Fitting a minibinder to holo-[acyl-carrier-protein] synthase

How can a small protein hold on to a surface made mostly of β-strands? Such a site offers backbone groups that need hydrogen-bond partners, alongside a mixture of greasy and charged side chains. Here the target is holo-[acyl-carrier-protein] synthase from Clostridiaceae, and the binder has 63 residues. Every structure and every gain or loss described below is computed rather than measured.

Target sequence: MIYGMGCDIAQVSRIEKVFEKPAHLSRCFTPRECAYLLGHPQRIAGAFAAKEAFAKALGTGFRGFTLLDVEVLRDEWGRPFITADSLRKVLTLANICDSLRVLLSISHEKEYAVATCILERAHSH

Starting binder: DDFDKIAEALKREAKKIKLSVSAEPLSENRLLIKLYNSKGKVVLKFEIEKNGSYINIVKILPQ

Folding the sequences together gives this model.
């Protein structure tokens, strides 16, 4: 059962300006995320769009939690996912009792990045 | 339909940054998305694929 759905489109040049200093990046992205993102404006734009899409899919925006609280990593196949620990923390901070599965997708190129997020409600039936 | 919901969400997000969106069916489970600037140039092109409740962005070669 779909809990929510969201997407975001980020302009790479705007993201590059926002995160031009590494200190600004580390305020929004965990050390593990920064290892993948630092020096790669398209990757940063993709990760930023992914976090925005997730917050929209929750229906909350960033209320009760921040960009730093949402950790987006890549699996061995390069697929984006939100870590189980960060998801648990965010759901607690947002007062969401539902058990949710996150379906995340990211693409980027020179000028723009796009992300989609689908949240599925887990049910015990 | 889930494709309609994603296409509408993309249109809303694109409008915020002054881009237009087209969504063209490629098959029952695949949709081609193009974003256009105000001059009509395609600035982002990608495919989305539906698999159950699951929608993936399929990366397209850049223009």
């Amino acid at each position: 059962m779909i809990y929510g759905m969201g997407c975001d489109i980020a302009q790479v040049s705007r993201i590059e300006k926002v995160f031009e200093k590494p200190a600004h990046l580390s305020r929004c992205f965990t050390p593990r995320e920064c290892a993948y993102l630092l020096g790669h404006p398209q990757r940063i734009a993709g990760a930023f769009a992914a976090k925005e899409a997730f917050a929209k899919a929750l229906g909350t925006g960033f209320r009760g939690f921040t960009l730093l609280d949402v950790e987006v990593l890549r699996d061995e196949w390069g697929r984006p996912f939100i870590t189980a620990d960060s998801l648990r923390k965010v759901l607690t901070l947002a007062n969401i009792c539902d058990s949710l599965r996150v379906l995340l997708s990211i693409s980027h190129e020179k000028e723009y990045a796009v992300a989609t997020c689908i949240l599925e409600r887990a049910h015990s039936h | 339909d889930d494709f309609d919901k994603i296409a509408e969400a993309l249109k809303r997000e694109a409008k915020k940054i002054k881009l237009s969106v087209s969504a063209e069916p490629l098959s029952e489970n695949r949709l081609l998305i193009k974003l256009y600037n105000s001059k009509g140039k395609v600035v982002l092109k990608f495919e989305i694929e539906k698999n159950g409740s699951y929608i993936n962005i399929v990366k397209i070669l850049p223009q």

In the starting model, the binder's first helix lies across target M5, C7 and I9, while its fourth strand hydrogen-bonds to target S105. All swaps are in the binder. Each design is compared with the baseline, the best design up to that point.

Is I6→L/L10→W predicted to gain affinity? Result: No, predicted affinity falls sharply. In the baseline, binder I6 rests on target M5 and T116, and binder L10 on target C7. The variant cannot be placed reliably on the target. Tryptophan may be too bulky here, but the reshaped side chain at position 6 could also be responsible.

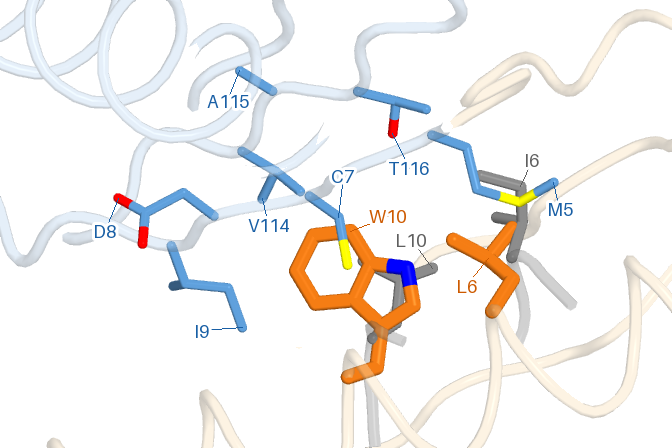
I6→L/L10→W near target M5, C7 and T116, with old side chains gray, new ones orange and target residues blue. The close-ups each come from a single predicted structure, whose polar contacts are dashed; the discussion ignores those that don't recur across predictions.

Does E13→D/N56→F leave the modelled affinity intact? Result: No, it drops. Binder E13 lies against target C7, I9 and K56, forming a salt bridge with that lysine. Aspartate keeps the bridge and the I9 contact, and remains near the like-charged target D8, but loses the packing on C7 and K56. Glutamate's extra methylene therefore seems useful. Binder position 56 only grazes target S105, before and after.

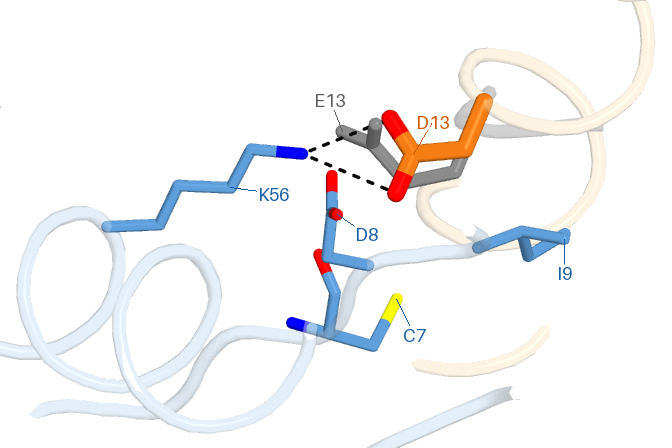
E13→D beside target C7, D8, I9 and K56.

Should we expect L10→F/S38→K to boost binding? Result: Yes, a boost is predicted, and this becomes the baseline. Where leucine reached only target C7, phenylalanine covers C7, I9, V114 and T116, a largely nonpolar patch suited to a flat ring. Binder I55 also gains a backbone hydrogen bond to target T116, though binder L44 leaves target V114. Position 38 makes no lasting contact either way, so the ring is the likelier cause.

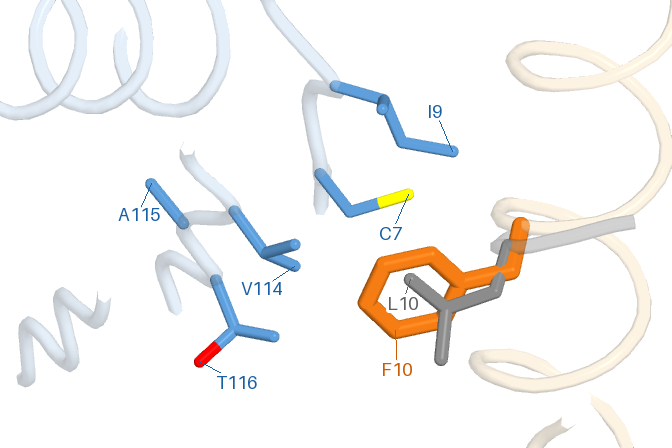
L10→F among target C7, I9, V114 and T116.

Is the A9→F/I60→L variant expected to bind worse? Result: Yes, much worse in the prediction. Binder A9 hardly reaches target C7, whereas phenylalanine leans on both M5 and C7. However, binder I60 sits against target S107, H108 and E109, and leucine holds none of them. Losing this loop contact may outweigh the new packing, or the added ring may itself fit poorly.

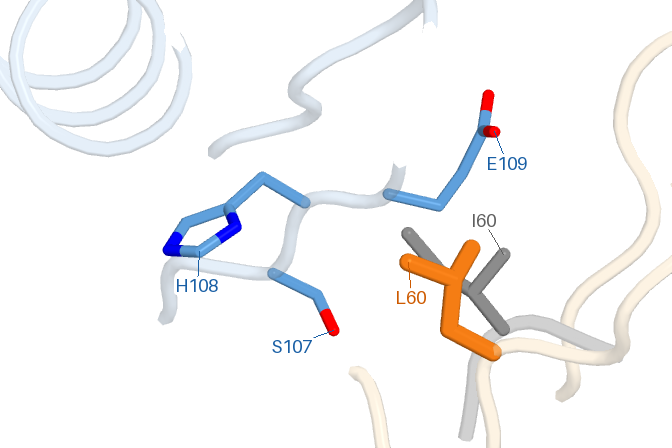
I60→L next to target S107, H108 and E109.

Is K5→E/I17→K worth pursuing for binding? Result: No, it is predicted to bind less well. Binder position 5 touches target M5 with either charge. Binder I17 covers target I9 and Y112, and lysine trades both contacts for a hydrogen bond to the I9 backbone. That is probably a poor exchange on a hydrophobic surface.

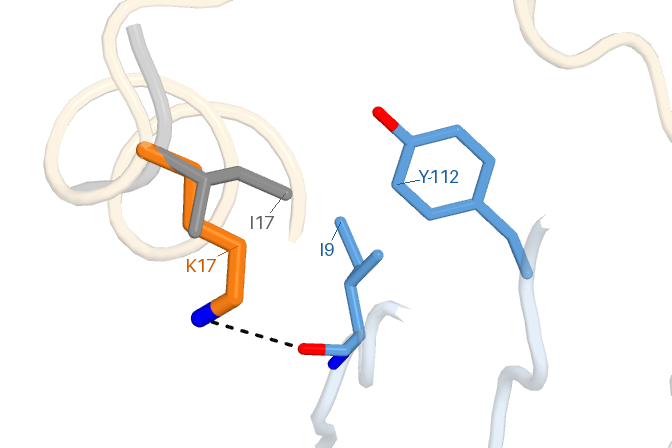
I17→K beside target I9 and Y112.

Does A9→F/I17→K/I60→L raise the computed affinity? Result: No, it lowers it greatly. Binder F9 now meets target G6 and C7, but binder K17 again gives up its packing for a hydrogen bond, and binder L60 again lets go of target S107 through E109. The backbone bond to target T116 also disappears. The added ring evidently cannot make up for these losses.

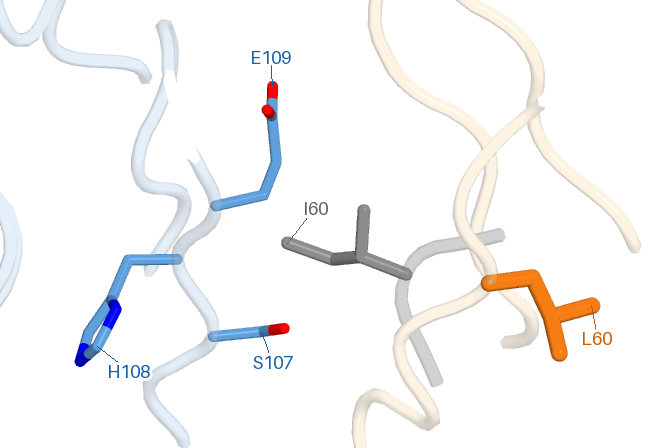
I60→L with target S107, H108 and E109.

Is affinity predicted to survive K45→E/K50→E/I57→L? Result: No, a large drop is predicted. Binder I57 bonds through its backbone to target S105 and packs against S105, S107, V114, A115 and T116. Leucine keeps that bond and picks up I106, but loses S107 and A115, and binder I55 loses its bond to T116. Isoleucine's β-branched shape may suit this strand better. Positions 45 and 50 stay off the interface, although two charge reversals could still affect the fold or overall electrostatics.

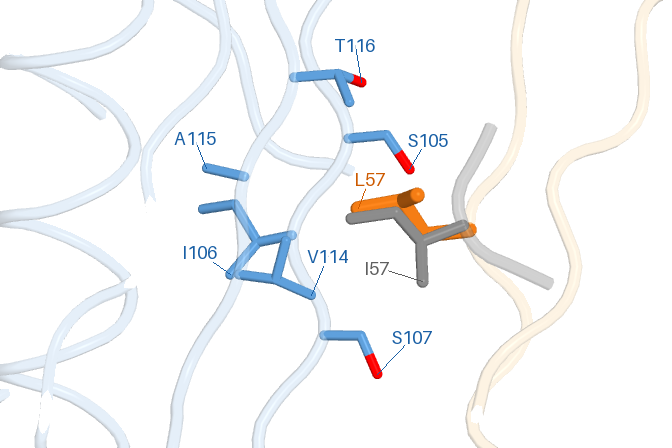
I57→L against target S105 to S107 and V114 to T116.

Should we expect stronger binding from E13→D/L19→K? Result: No, expect a steep decline. No dependable bound arrangement emerges. Aspartate shortens the side chain that reaches target C7 and K56, while lysine puts a charge where binder L19 lay on target Y112. The decline exceeds that of the earlier design with D13, which suggests, without proving, that the leucine matters.

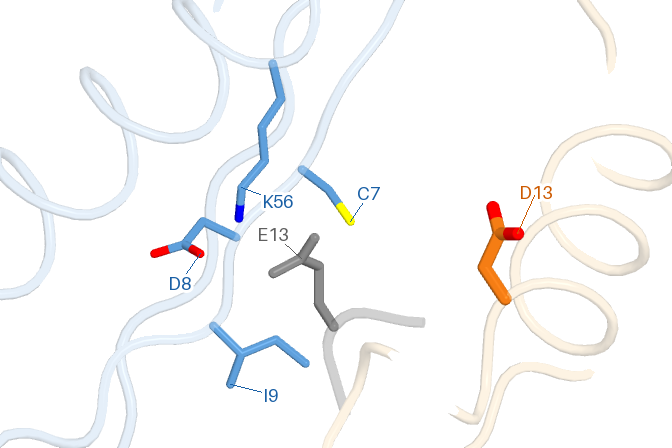
E13→D overlaid on the baseline pose, with target C7, D8, I9 and K56.

Will F10→L/N56→R bind worse in the model? Result: Yes, worse. Restoring leucine shrinks the contact at binder position 10 to target C7 alone, and binder I55 loses its backbone bond to target T116. Arginine, like asparagine, only brushes target S105. This mirrors the earlier gain and strengthens the case for phenylalanine, though neither comparison changes it alone.

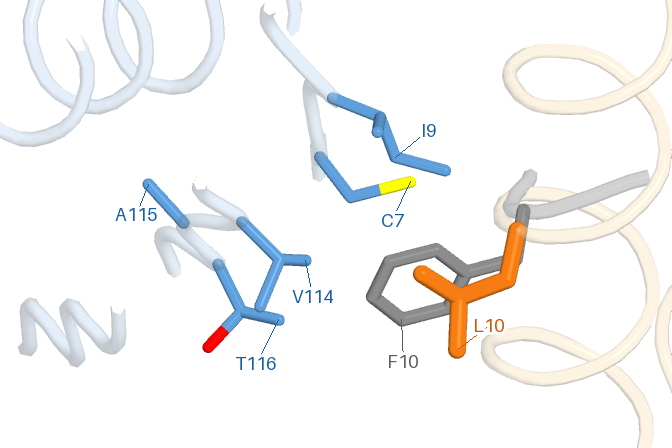
F10→L among target C7, I9, V114 and T116.

Is E13→W/I57→L a variant to pursue? Result: No, its predicted binding is far weaker. The model finds no convincing placement. Tryptophan cannot form the salt bridge with target K56, and leucine alters the strand residue lying between target S105 and T116. With both the helix and the strand changed, the blame cannot be divided.

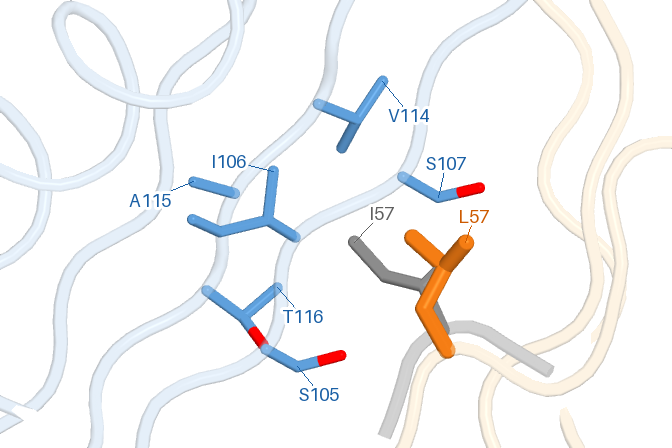
I57→L with target S105 to S107 and V114 to T116.

Is S53→Y/I55→W/I60→Y a gain in modelled affinity? Result: No, it is a large loss. Tyrosine at binder position 53 replaces a hydrogen bond to target E120 with packing on target I2. Binder W55 loses the backbone bond to target T116 and merely skims I118, where isoleucine had packed. Binder Y60 makes only faint contact with target S107 and E109. These larger rings apparently fail to settle against the sheet.

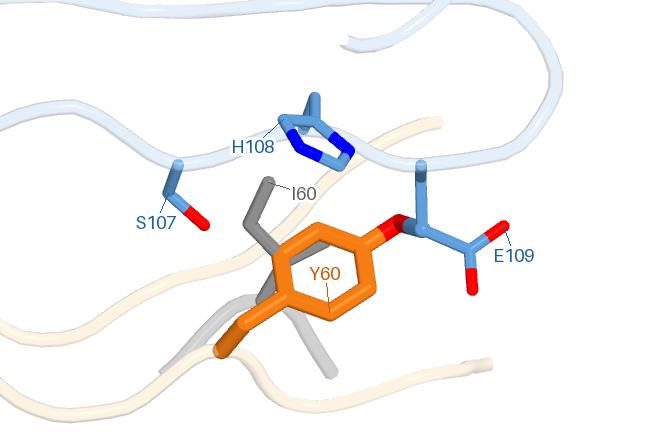
I60→Y beside target S107, H108 and E109.

Does F10→D/I57→T preserve the predicted affinity? Result: No, it drops heavily. The variant has no reliable pose. Both baseline residues lie on target V114 and T116, and both become smaller and more polar. Burying an aspartate there would be costly, while threonine keeps isoleucine's branching but offers less greasy surface. Either could explain the result.

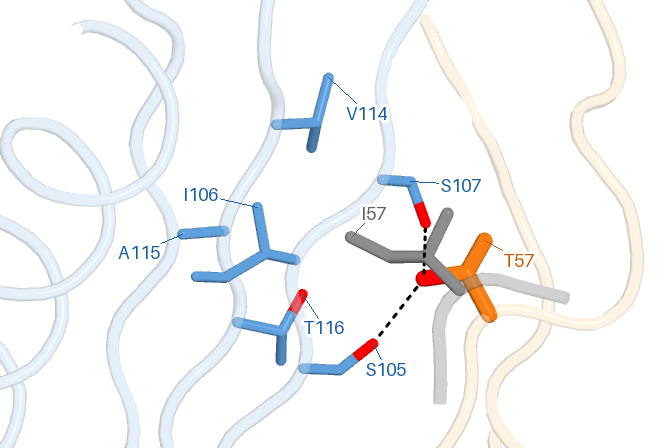
I57→T near target S105 to S107 and V114 to T116.

Should we expect I55→P/I57→L to improve binding? Result: No, expect a decline. Proline, which lacks a backbone NH and suits strands poorly, loses both the bond to target T116 and the packing on I118. Binder L57 still touches target S105 and T116 but no longer hydrogen-bonds to S105, and binder S53 releases target E120. The strand seems to loosen along its length.

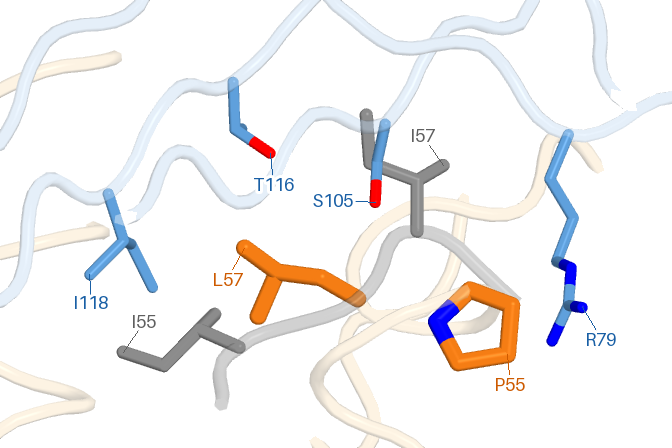
I55→P/I57→L with target S105, T116 and I118, the old binder overlaid on the new pose.

Is L44→M/I55→M/V58→I predicted to bind worse? Result: No, it is predicted to bind better, and it becomes the baseline. Binder L44 touches target E109 and Y112, and the longer, flexible methionine keeps both while adding V114. Binder M55 stays on target I118 but loses the backbone bond to T116. Position 58 has no persistent contact with either side chain. The wider reach of M44 is a plausible cause, though it is not tested alone.

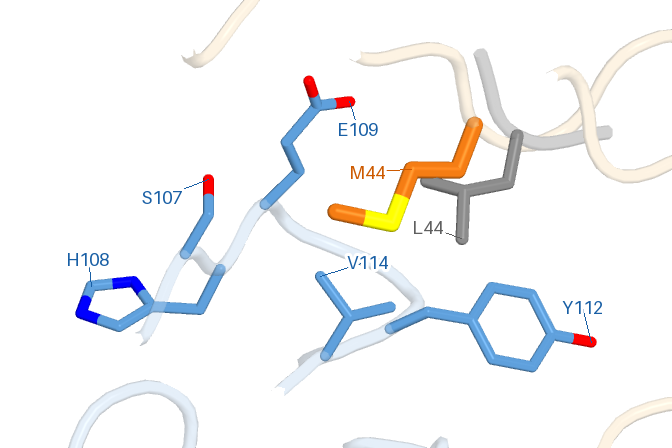
L44→M among target S107, E109, Y112 and V114.

Is A14→G/I17→K worth taking further for binding? Result: No, computed binding is much poorer. No trustworthy pose is found. Binder A14 only grazes target I9, so little direct contact is at stake there, though glycine can weaken a helix. Lysine again replaces the isoleucine covering target I9 and Y112, a swap that has accompanied a loss each time.

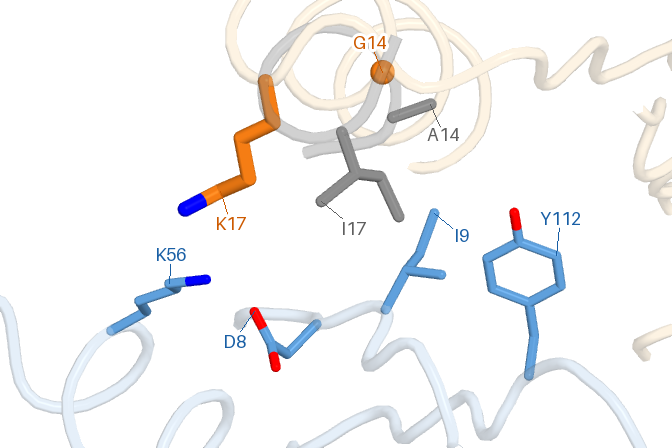
A14→G/I17→K overlaid on the baseline pose, with target I9, K56 and Y112.

Is A14→G/M55→L expected to gain affinity? Result: Yes, predicted affinity improves, and both swaps enter the baseline. Binder L55 keeps the packing on target I118 and restores the backbone bond to T116, perhaps by seating the strand better. Binder G14, like alanine, scarcely touches target I9. Glycine is thus tolerated here, which points toward K17 as the trouble in the previous design.

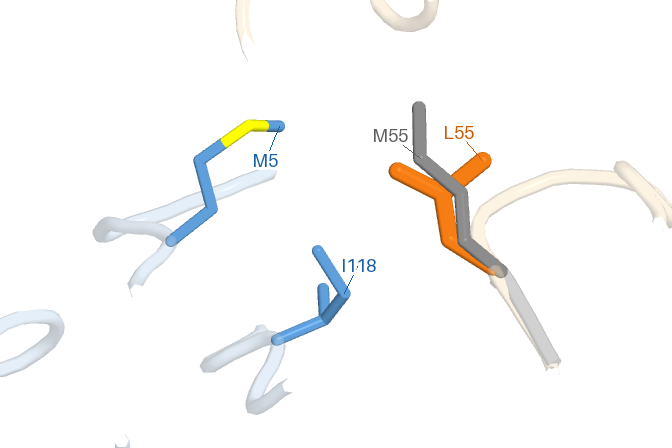
M55→L beside target M5 and I118.

Does F10→Y/F46→G leave computed affinity intact? Result: No, it falls a long way. Binder Y10 still packs on target C7, I9 and V114, and hydrogen-bonds to T116. Glycine removes the ring that binder F46 laid on target V114. Binder L55 gains some packing, but the hydrogen bonds to target S105 and E120 vanish, as does binder Y54's contact with target L103. A cavity left by F46 is a reasonable suspect, although the tyrosine hydroxyl is not cleared.

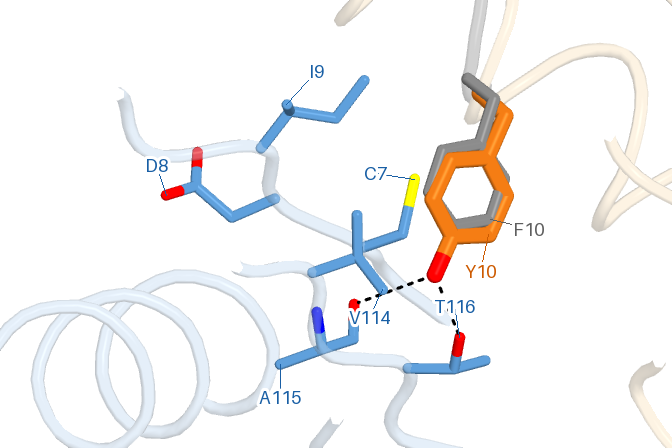
F10→Y among target C7, I9, V114 and T116.

The best design overall is the one produced by A14→G/M55→L. Relative to the start it carries L10→F/A14→G/S38→K/L44→M/I55→L/V58→I. It is predicted to bind far better than the starting binder, and its interface is modelled with confidence.

Final binder: DDFDKIAEAFKREGKKIKLSVSAEPLSENRLLIKLYNKKGKVVMKFEIEKNGSYLNIIKILPQ

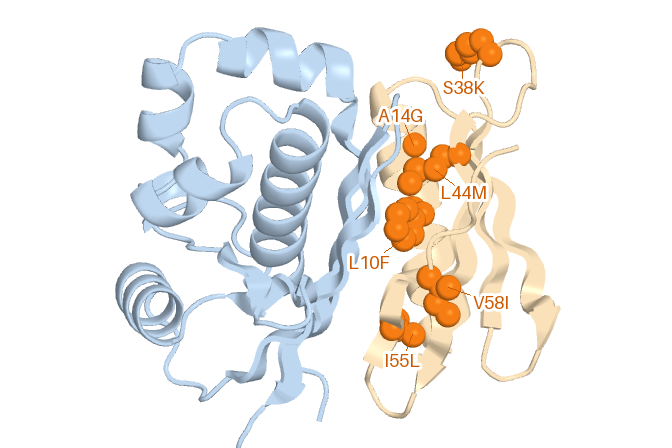
The final complex, with the target pale blue, the binder pale orange and side chains that differ from the start as orange spheres.

What does this target want from a binder? The predictions favor hydrophobic cover over target C7, I9, Y112, V114 and T116. That means phenylalanine at binder position 10, isoleucine at 17 and methionine at 44, with I6, L19 and F46 retained around them. At binder position 13 they favor glutamate, which both packs on the target and pairs with its K56.

Along the binder's fourth strand, they favor L55 and I57, whose backbones bond to target T116 and S105 while their side chains lie on the sheet. At either end, binder S53 supplies a hydrogen bond to target E120, and isoleucine fares best at 60.

The predictions argue against charges at binder positions 10, 17 and 19, tryptophan at 10, 13 or 55, proline in the strand, and removing the ring at 46. Even conservative swaps at 13, 57 and 60 appear only in weaker designs. Since every design changes several residues, these preferences remain inferences, firmest where the same pattern recurs.